Side chains at the interface between a minibinder and a bacterial peptidase domain

The target was a peptidase S24/S26A/S26B/S26C domain-containing protein from Gammaproteobacteria, possibly a single domain of it: MLGRFDVRGKSMEPAIVEGQRIYTLRLPRSFVKPGMVGIFSVEVGNIVKRISKIDESTVLLSSDNSSTNSQFTEGPVPLDTLIGIVVWPKVSWAVDGAG

The starting design was a 64-residue helical minibinder: SSEEEEINEILKELFDGFDKIVRKYFSGDDDDAKLSEDSEELEKEMLKYAKKIYGKMEEEEENA

Co-folded model of the target and the binder:
Amino acid sequence: MLGRFDVRGKSMEPAIVEGQRIYTLRLPRSFVKPGMVGIFSVEVGNIVKRISKIDESTVLLSSDNSSTNSQFTEGPVPLDTLIGIVVWPKVSWAVDGAG
Amino acid sequence: SSEEEEINEILKELFDGFDKIVRKYFSGDDDDAKLSEDSEELEKEMLKYAKKIYGKMEEEEENA
């Protein structure tokens, strides 16, 4: 339910720096929104990415650090690989503005 | 009034609440090191808060 991870890699900098402790929650589908950051269990292990688009069974993912590359930002990723939404640190999903 | 507005309110409460909880456990300027070493009480409080928010989420889904 509550997940704890130490981030490896720089793909989410500056929002999440390498080595940052993060906490996640598994949210119901209707509460998962574009702009959130998630942990996804893929074949290379757990990755942390921002959700840019949500379809019925897949999501599109992005890295905040434009100087990094990932095969998982090149096309849809199955939604069921999502193991948690980052709830701390406070990443900038619409909290300061309209959602 | 809309289901989307209720969902967004619950999400705002969720993110703001976790931020407030973690701030209680800051110890000076070295947040990452302190958080890593003494996280049991923090995580217990986070889990308690998560259960509260899950209750609100379940109620919203039952009405949707």
């Amino acid at each position: 339910m509550l997940g704890r991870f130490d981030v490896r890699g720089k793909s989410m900098e500056p929002a999440i720096v390498e080595g940052q402790r993060i906490y996640t929650l598994r949210l119901p589908r209707s509460f998962v929104k574009p702009g959130m950051v998630g942990i996804f269990s893929v074949e290379v292990g757990n990755i942390v990415k921002r959700i840019s688009k949500i379809d019925e069974s897949t999501v599109l993912l992005s890295s905040d650090n434009s100087s990094t590359n990932s095969q998982f930002t090149e096309g849809p990723v199955p939604l069921d690989t999502l193991i948690g939404i980052v709830v701390w640190p406070k990443v900038s999903w619409a909290v300061d503005g309209a959602g | 009034s809309s289901e989307e507005e209720e969902i967004n309110e619950i999400l705002k409460e969720l993110f703001d609440g976790f931020d407030k909880i973690v701030r209680k456990y800051f110890s000076g300027d070295d947040d990452d090191a302190k958080l890593s070493e003494d996280s049991e009480e923090l995580e217990k409080e986070m889990l308690k808060y998560a259960k509260k928010i899950y209750g609100k989420m379940e109620e919203e889904e039952e009405n949707a």

The site centered on the target's strand residues Tyr23, Leu25, Met36, Val87 and Trp88, along with Leu27, Pro28, Phe31 and Trp93. The binder laid its first and third helices across this largely hydrophobic surface and formed salt bridges to target Arg4 and Lys90. All structures and outcomes here were computed predictions, not measurements. Each round mutated the running best binder, initially the starting design.

1. L14F/F18M/F26L/A50K changed residues that touched target Leu27 and Val87 (from Leu14), Leu25 and Val87 (from Phe18), Trp88 (from Phe26) and Leu25 (from Ala50). Modeling suggested that the mutations greatly loosened binding. No reliable pose emerged, so contacts could not explain the loss.

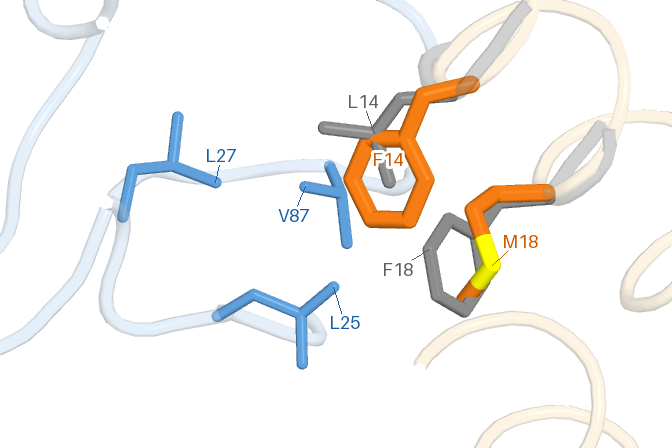
L14F/F18M near target Leu25, Leu27 and Val87, with old side chains gray, new ones orange and target residues blue. Dashes in these pictures mark polar contacts in a single prediction; the discussion ignores those that don't recur across predictions.

2. F26I/M46V/M57W/E61F altered the binder's contacts with target Trp88, Leu2, Tyr23 and the stretch from Leu27 to Phe31. Introducing them gave much looser predicted binding. Val46 lost hold of the target, Trp57 missed target Leu27, and binder Leu14 and Ala50 also disengaged. The new shapes probably disturbed the seating of both helices.

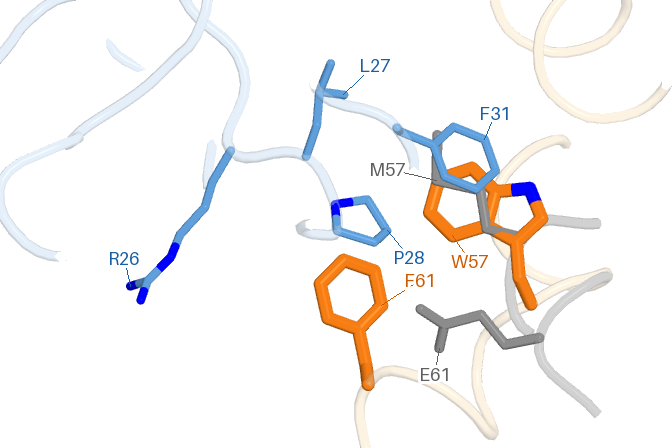
E61F/M57W near target Leu27, Pro28 and Phe31, with the old binder laid onto the new pose.

3. In E3Y/I7K/K20N/L47I, Ile7 had rested on target Phe31 and Leu47 had grazed target Met1 and Leu2, while the others lacked steady contacts. With these mutations, modeled binding appeared enhanced, and this became the running best. Lys7 kept target Phe31 and hydrogen-bonded to the target's Ser30 backbone, despite the like charge of target Lys33 nearby. Ile47 settled against target Leu2, and binder Glu4 gained a salt bridge to target Lys33. Any of these may have helped.

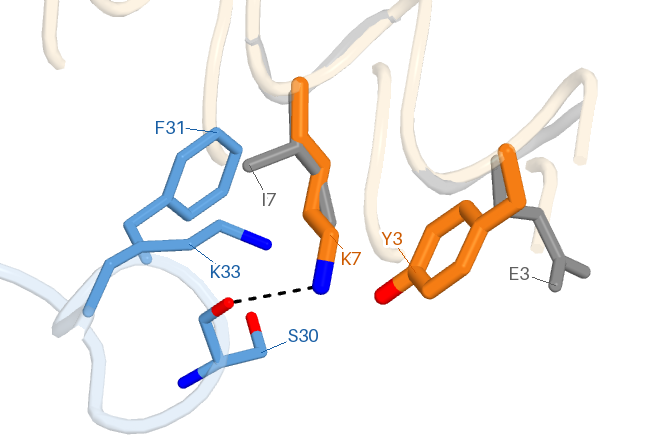
I7K/E3Y near target Ser30, Phe31 and Lys33.

4. E4Y/F15I/M57Y/E61L replaced that bridging glutamate, the Phe15 ring lying among target Met36, Val87 and Trp93, and two residues beside target Phe31. The result was predicted to be a much looser binder than the running best. The salt bridge vanished, Ile15 fell short of target Met36, and Tyr57 found no stable partner, so several losses probably added up.

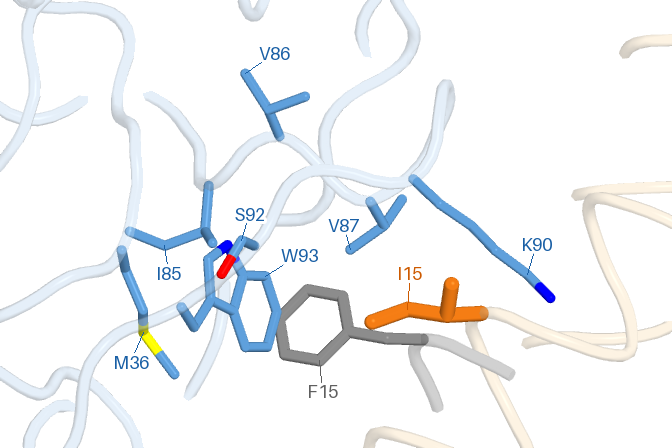
F15I near target Met36, Val87, Lys90 and Trp93.

5. I10G/F15L/S36Q/Y54Q changed Phe15 again, along with Ile10 on target Phe31, the free Ser36, and Tyr54, which hydrogen-bonded to the target's Arg26 backbone. With these in place, predicted binding fell sharply. Gln54 kept the hydrogen bond, but Leu15 lost target Met36 and Gly10 lost target Phe31. Reduced hydrophobic packing was a likely cause, and glycine also tends to destabilize helices.

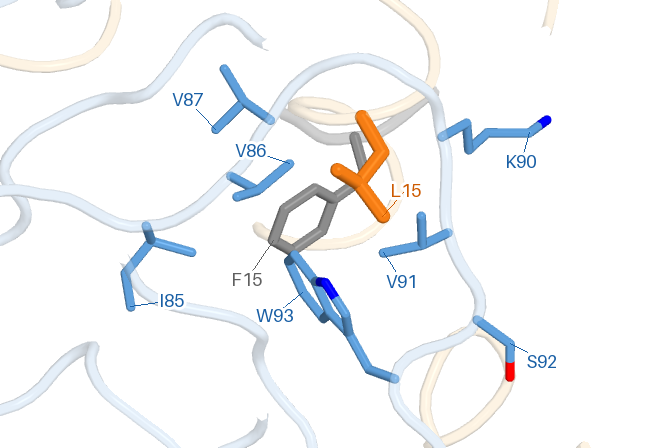
F15L near target Val87, Lys90 and Trp93.

6. E4N/L42Y/Y54F/E60D replaced residues that met target Lys33, Tyr23 (lightly), Arg26 and Phe31, respectively. When the mutations entered the running best, computed binding declined steeply. Asn4 could not form the salt bridge, and Phe54, lacking a hydroxyl, traded its hydrogen bond for contact with target Pro28. These polar losses may have mattered, as may the bulk of Tyr42 against target Tyr23.

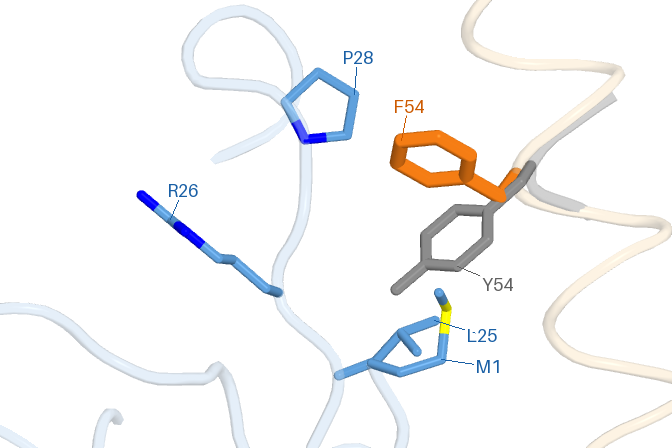
Y54F near target Leu25, Arg26 and Pro28.

7. Before D19N/L35F/E60V/E61L, Asp19 brushed target Trp88, Leu35 was free, and both glutamates touched target Phe31, with Glu61 also hydrogen-bonding to target Ser30. The modeled complex suggested essentially unchanged binding, and the mutations were not kept. Phe35 reached target Arg21 and Leu61 covered target Pro28 and Phe31, perhaps offsetting the loss of that hydrogen bond and of binder Asp16's salt bridge.

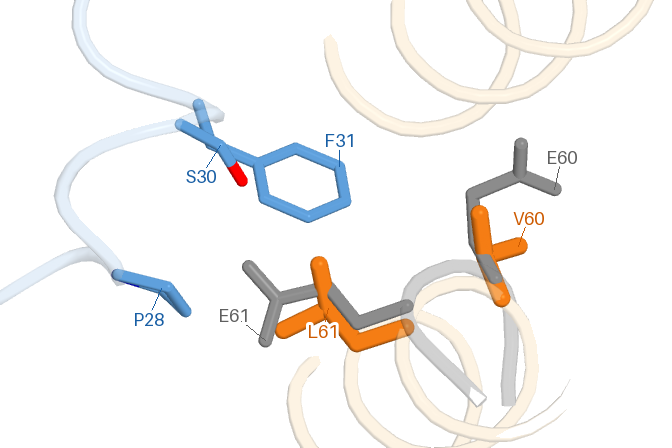
E61L/E60V near target Pro28, Ser30 and Phe31.

8. K12F/V22S/R23N/Y54K changed two residues without steady contacts, plus Val22 on target Trp88 and Tyr54 at target Arg26. Introducing them gave looser predicted binding. Yet Lys54 kept the backbone hydrogen bond, Ser22 added one to target Trp88, and Phe12 reached target Trp93. Polar replacements may have suited this surface less well, and binder Ser39 also lost its bond to target Arg4.

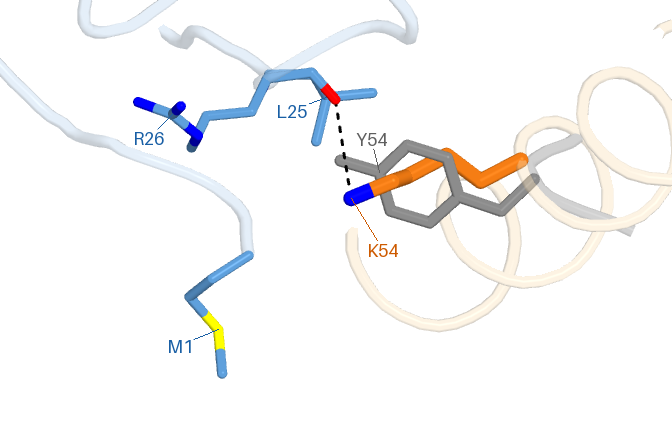
Y54K near target Met1, Leu25 and Arg26.

9. In N8D/D32E/S36Y/E61L, only Glu61 had firm contacts, with target Ser30 and Phe31, while Asn8 skimmed target Lys33 and Trp93. In the presence of these mutations, modeled binding appeared unaffected, and the running best stood. Tyr36 hydrogen-bonded to the target backbone at Gly19 and Arg21, Asp8 met target Trp93, and Leu61 again covered target Pro28. Extra contacts did not guarantee a gain.

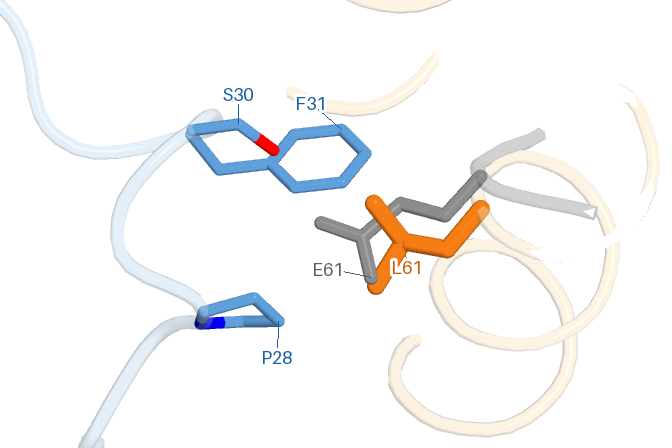
E61L near target Pro28, Ser30 and Phe31.

10. K7I/F15Y/S36M/E61L replaced the two residues bonded to target Ser30, the free Ser36, and Phe15 beside target Met36 and Trp93. The resulting design was predicted to bind about as tightly as the running best, and was set aside. Ile7 and Leu61 both lay against target Phe31, suggesting that the hydrogen bonds were dispensable. Tyr15 lost target Trp93 but, unlike isoleucine or leucine, still reached target Met36.

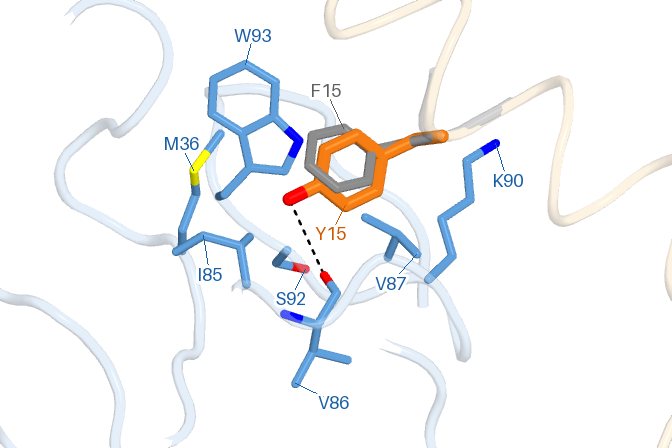
F15Y near target Met36, Val87, Lys90 and Trp93.

11. D19E/L35M/E43Q/I47T included Glu43, which made a salt bridge to target Arg4 and a hydrogen bond to target Tyr23, and Ile47, which leaned on target Leu2. With these mutations in place, predicted binding fell. Neutral Gln43 made neither bond, and the smaller Thr47 only grazed its partner. Together these probably outweighed Glu19's new hydrogen bond to target Trp88.

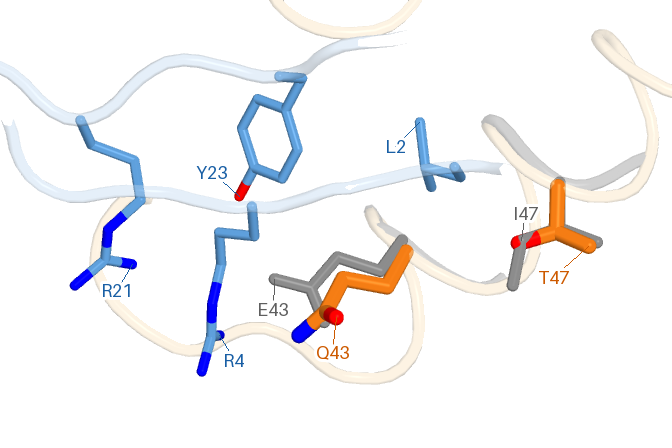
E43Q/I47T near target Leu2, Arg4 and Tyr23.

12. I10K/F18L/V22T/E61K changed two residues on target Phe31, along with Phe18 on target Leu25 and Val87, and Val22 on target Trp88. When they were introduced, computed binding declined greatly. Lys61 disengaged, Leu18 kept only target Val87, and binder Leu14 shifted off that valine. Lys10 and Thr22 retained their partners, but their polarity probably suited those aromatic rings poorly.

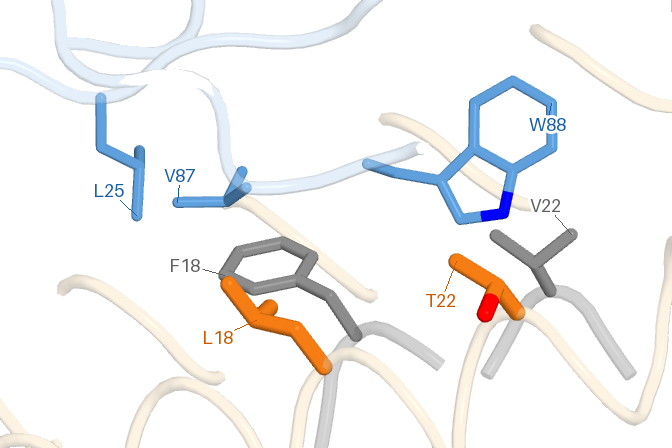
F18L/V22T near target Leu25, Val87 and Trp88.

13. E4D/I10W/K12H/V22E replaced the free Lys12 and partners of target Lys33, Phe31 and Trp88. Modeling suggested far looser binding than the running best. The binder could not be placed with confidence, so crowding by Trp10 or burial of charged Glu22 remained guesses.

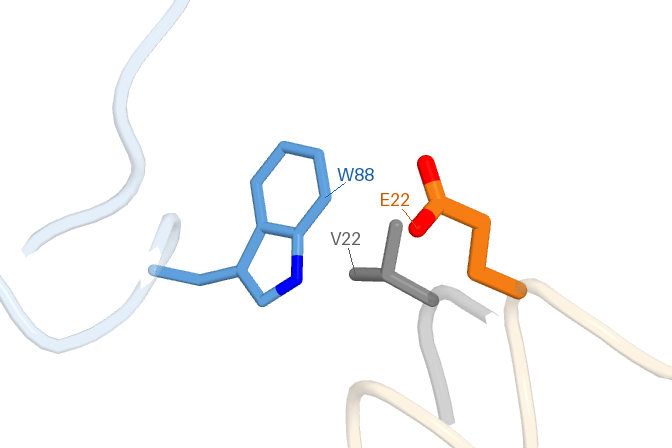
V22E near target Trp88.

14. E4M/N8Q/F26L/M57E changed Glu4, paired with target Lys33, two lightly touching residues, and Met57, which spanned target Leu27, Pro28 and Phe31. Introducing them gave much looser predicted binding. Glu57 kept only target Phe31, Met4 offered no charge, and Gln8 and Leu26 made no lasting contact. As with tryptophan and tyrosine earlier, glutamate seemed unable to match methionine's flexible hydrophobic reach.

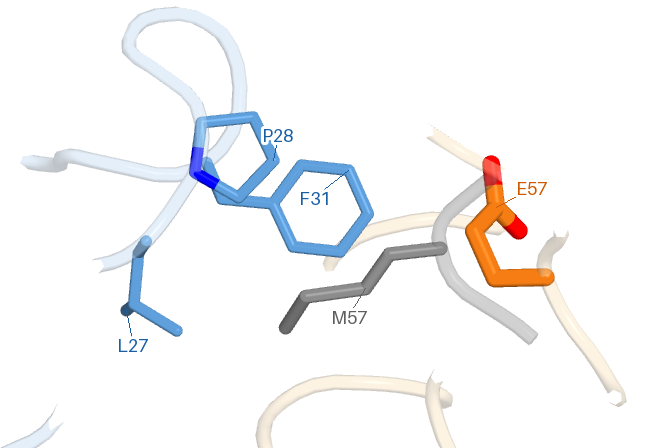
M57E near target Leu27, Pro28 and Phe31.

15. Y3F/F15Y/L35S/L42Y altered the well-packed Phe15, the free Leu35, and residues grazing target Ser30 and Tyr23. With these mutations, modeled binding appeared greatly diminished. Tyr15 hydrogen-bonded to the target's Val86 backbone but left target Met36, while Tyr42 bonded to target Tyr23. Since F15Y had been tolerated in round 10, suspicion fell on L42Y, shared with round 6, or on the combination.

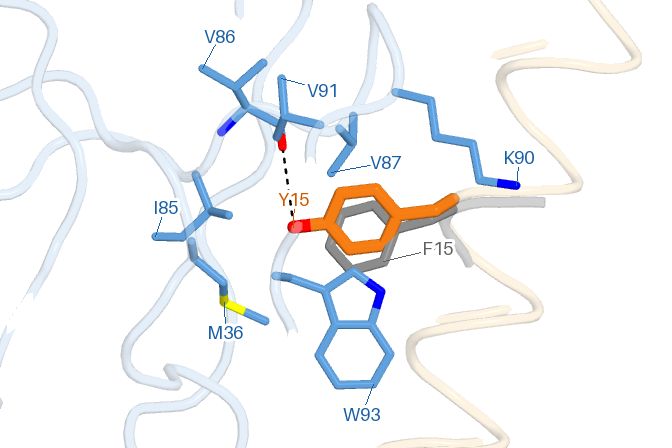
F15Y near target Met36, Val86, Val87 and Trp93.

16. E43N/Y54K/E60D/E61Q replaced side chains that bonded to target Arg4, Tyr23, Arg26 and Ser30 or touched target Phe31. The product was predicted to be a looser binder than the running best. Asn43, Lys54 and Gln61 retained none of those bonds, and a new salt bridge from binder Asp38 to target Arg4 apparently did not compensate.

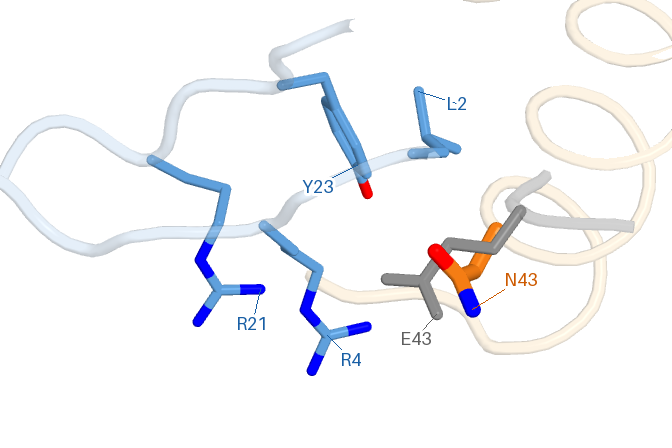
E43N near target Leu2, Arg4 and Tyr23.

17. K7L/D32F/S36W/L42M changed Lys7 at target Ser30 and Phe31, two free residues, and Leu42, just touching target Tyr23. With these in place, predicted binding stayed level, and the running best was retained. Leu7 held target Phe31, Met42 engaged target Tyr23, Phe32 reached target Gln20 and Trp88, and Trp36 met target Asp6 and Arg21. Covering this partly polar region may have been worth little.

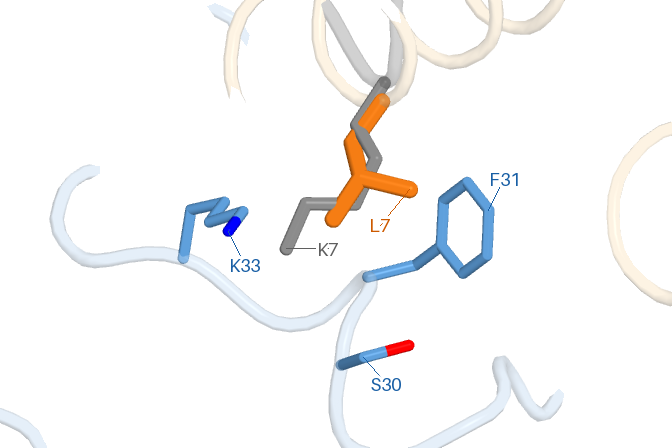
K7L near target Ser30, Phe31 and Lys33.

18. F18M/D30F/S36Y/E60V replaced Phe18 on target Leu25 and Val87, Glu60 on target Phe31, and two free residues. When they were introduced, predicted binding improved, giving a new running best. Met18 kept target Val87, Val60 gave target Phe31 a nonpolar neighbor, and Phe30 made no steady contact. Tyr36 lay against target Arg21, which also hydrogen-bonded to the binder's Leu35 backbone. F18M, S36Y and E60V had each appeared in rounds without a gain, so none could take the credit alone.

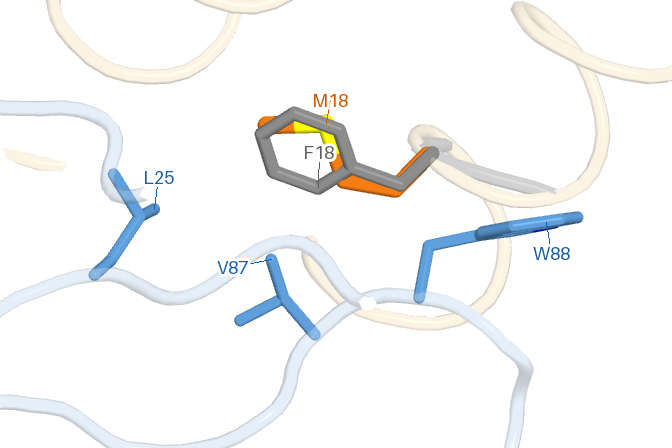
F18M near target Leu25, Val87 and Trp88.

The best design combined E3Y/I7K/K20N/L47I with F18M/D30F/S36Y/E60V and was predicted to bind far better than the start: SSYEEEKNEILKELFDGMDNIVRKYFSGDFDDAKLYEDSEELEKEMIKYAKKIYGKMEEVEENA

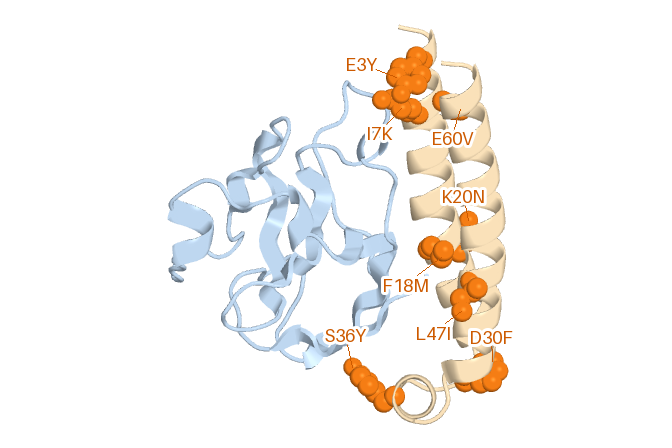
The whole final complex, with the target pale blue, the binder pale orange and side chains that differ from the start as orange spheres.

Because mutations always came in groups, the target's preferences were inferred from patterns. The predictions favored a hydrophobic binder face: Ile10 and Leu11 on target Phe31, Leu14 and Met18 or Phe18 on target Val87, and Val22 on target Trp88. They also favored an aromatic ring at binder position 15 that reached target Met36, with flexible methionines at 46, against target Leu2 and Tyr23, and at 57, across target Leu27, Pro28 and Phe31.

Around that face, the predictions favored binder Glu4 opposite target Lys33, Glu43 bonded to target Arg4 and Tyr23, and Tyr54 bonded to the target's Arg26 backbone. Binder positions 7, 36, 60 and 61 left room for variation. The changes to avoid were those that accompanied predicted losses: glycine, charge or bulk at 10, aliphatic side chains at 15, polar ones at 22, tyrosine at 42, amides at 43, rings or charge at 57, and replacement of Phe26, despite its light contact with the target.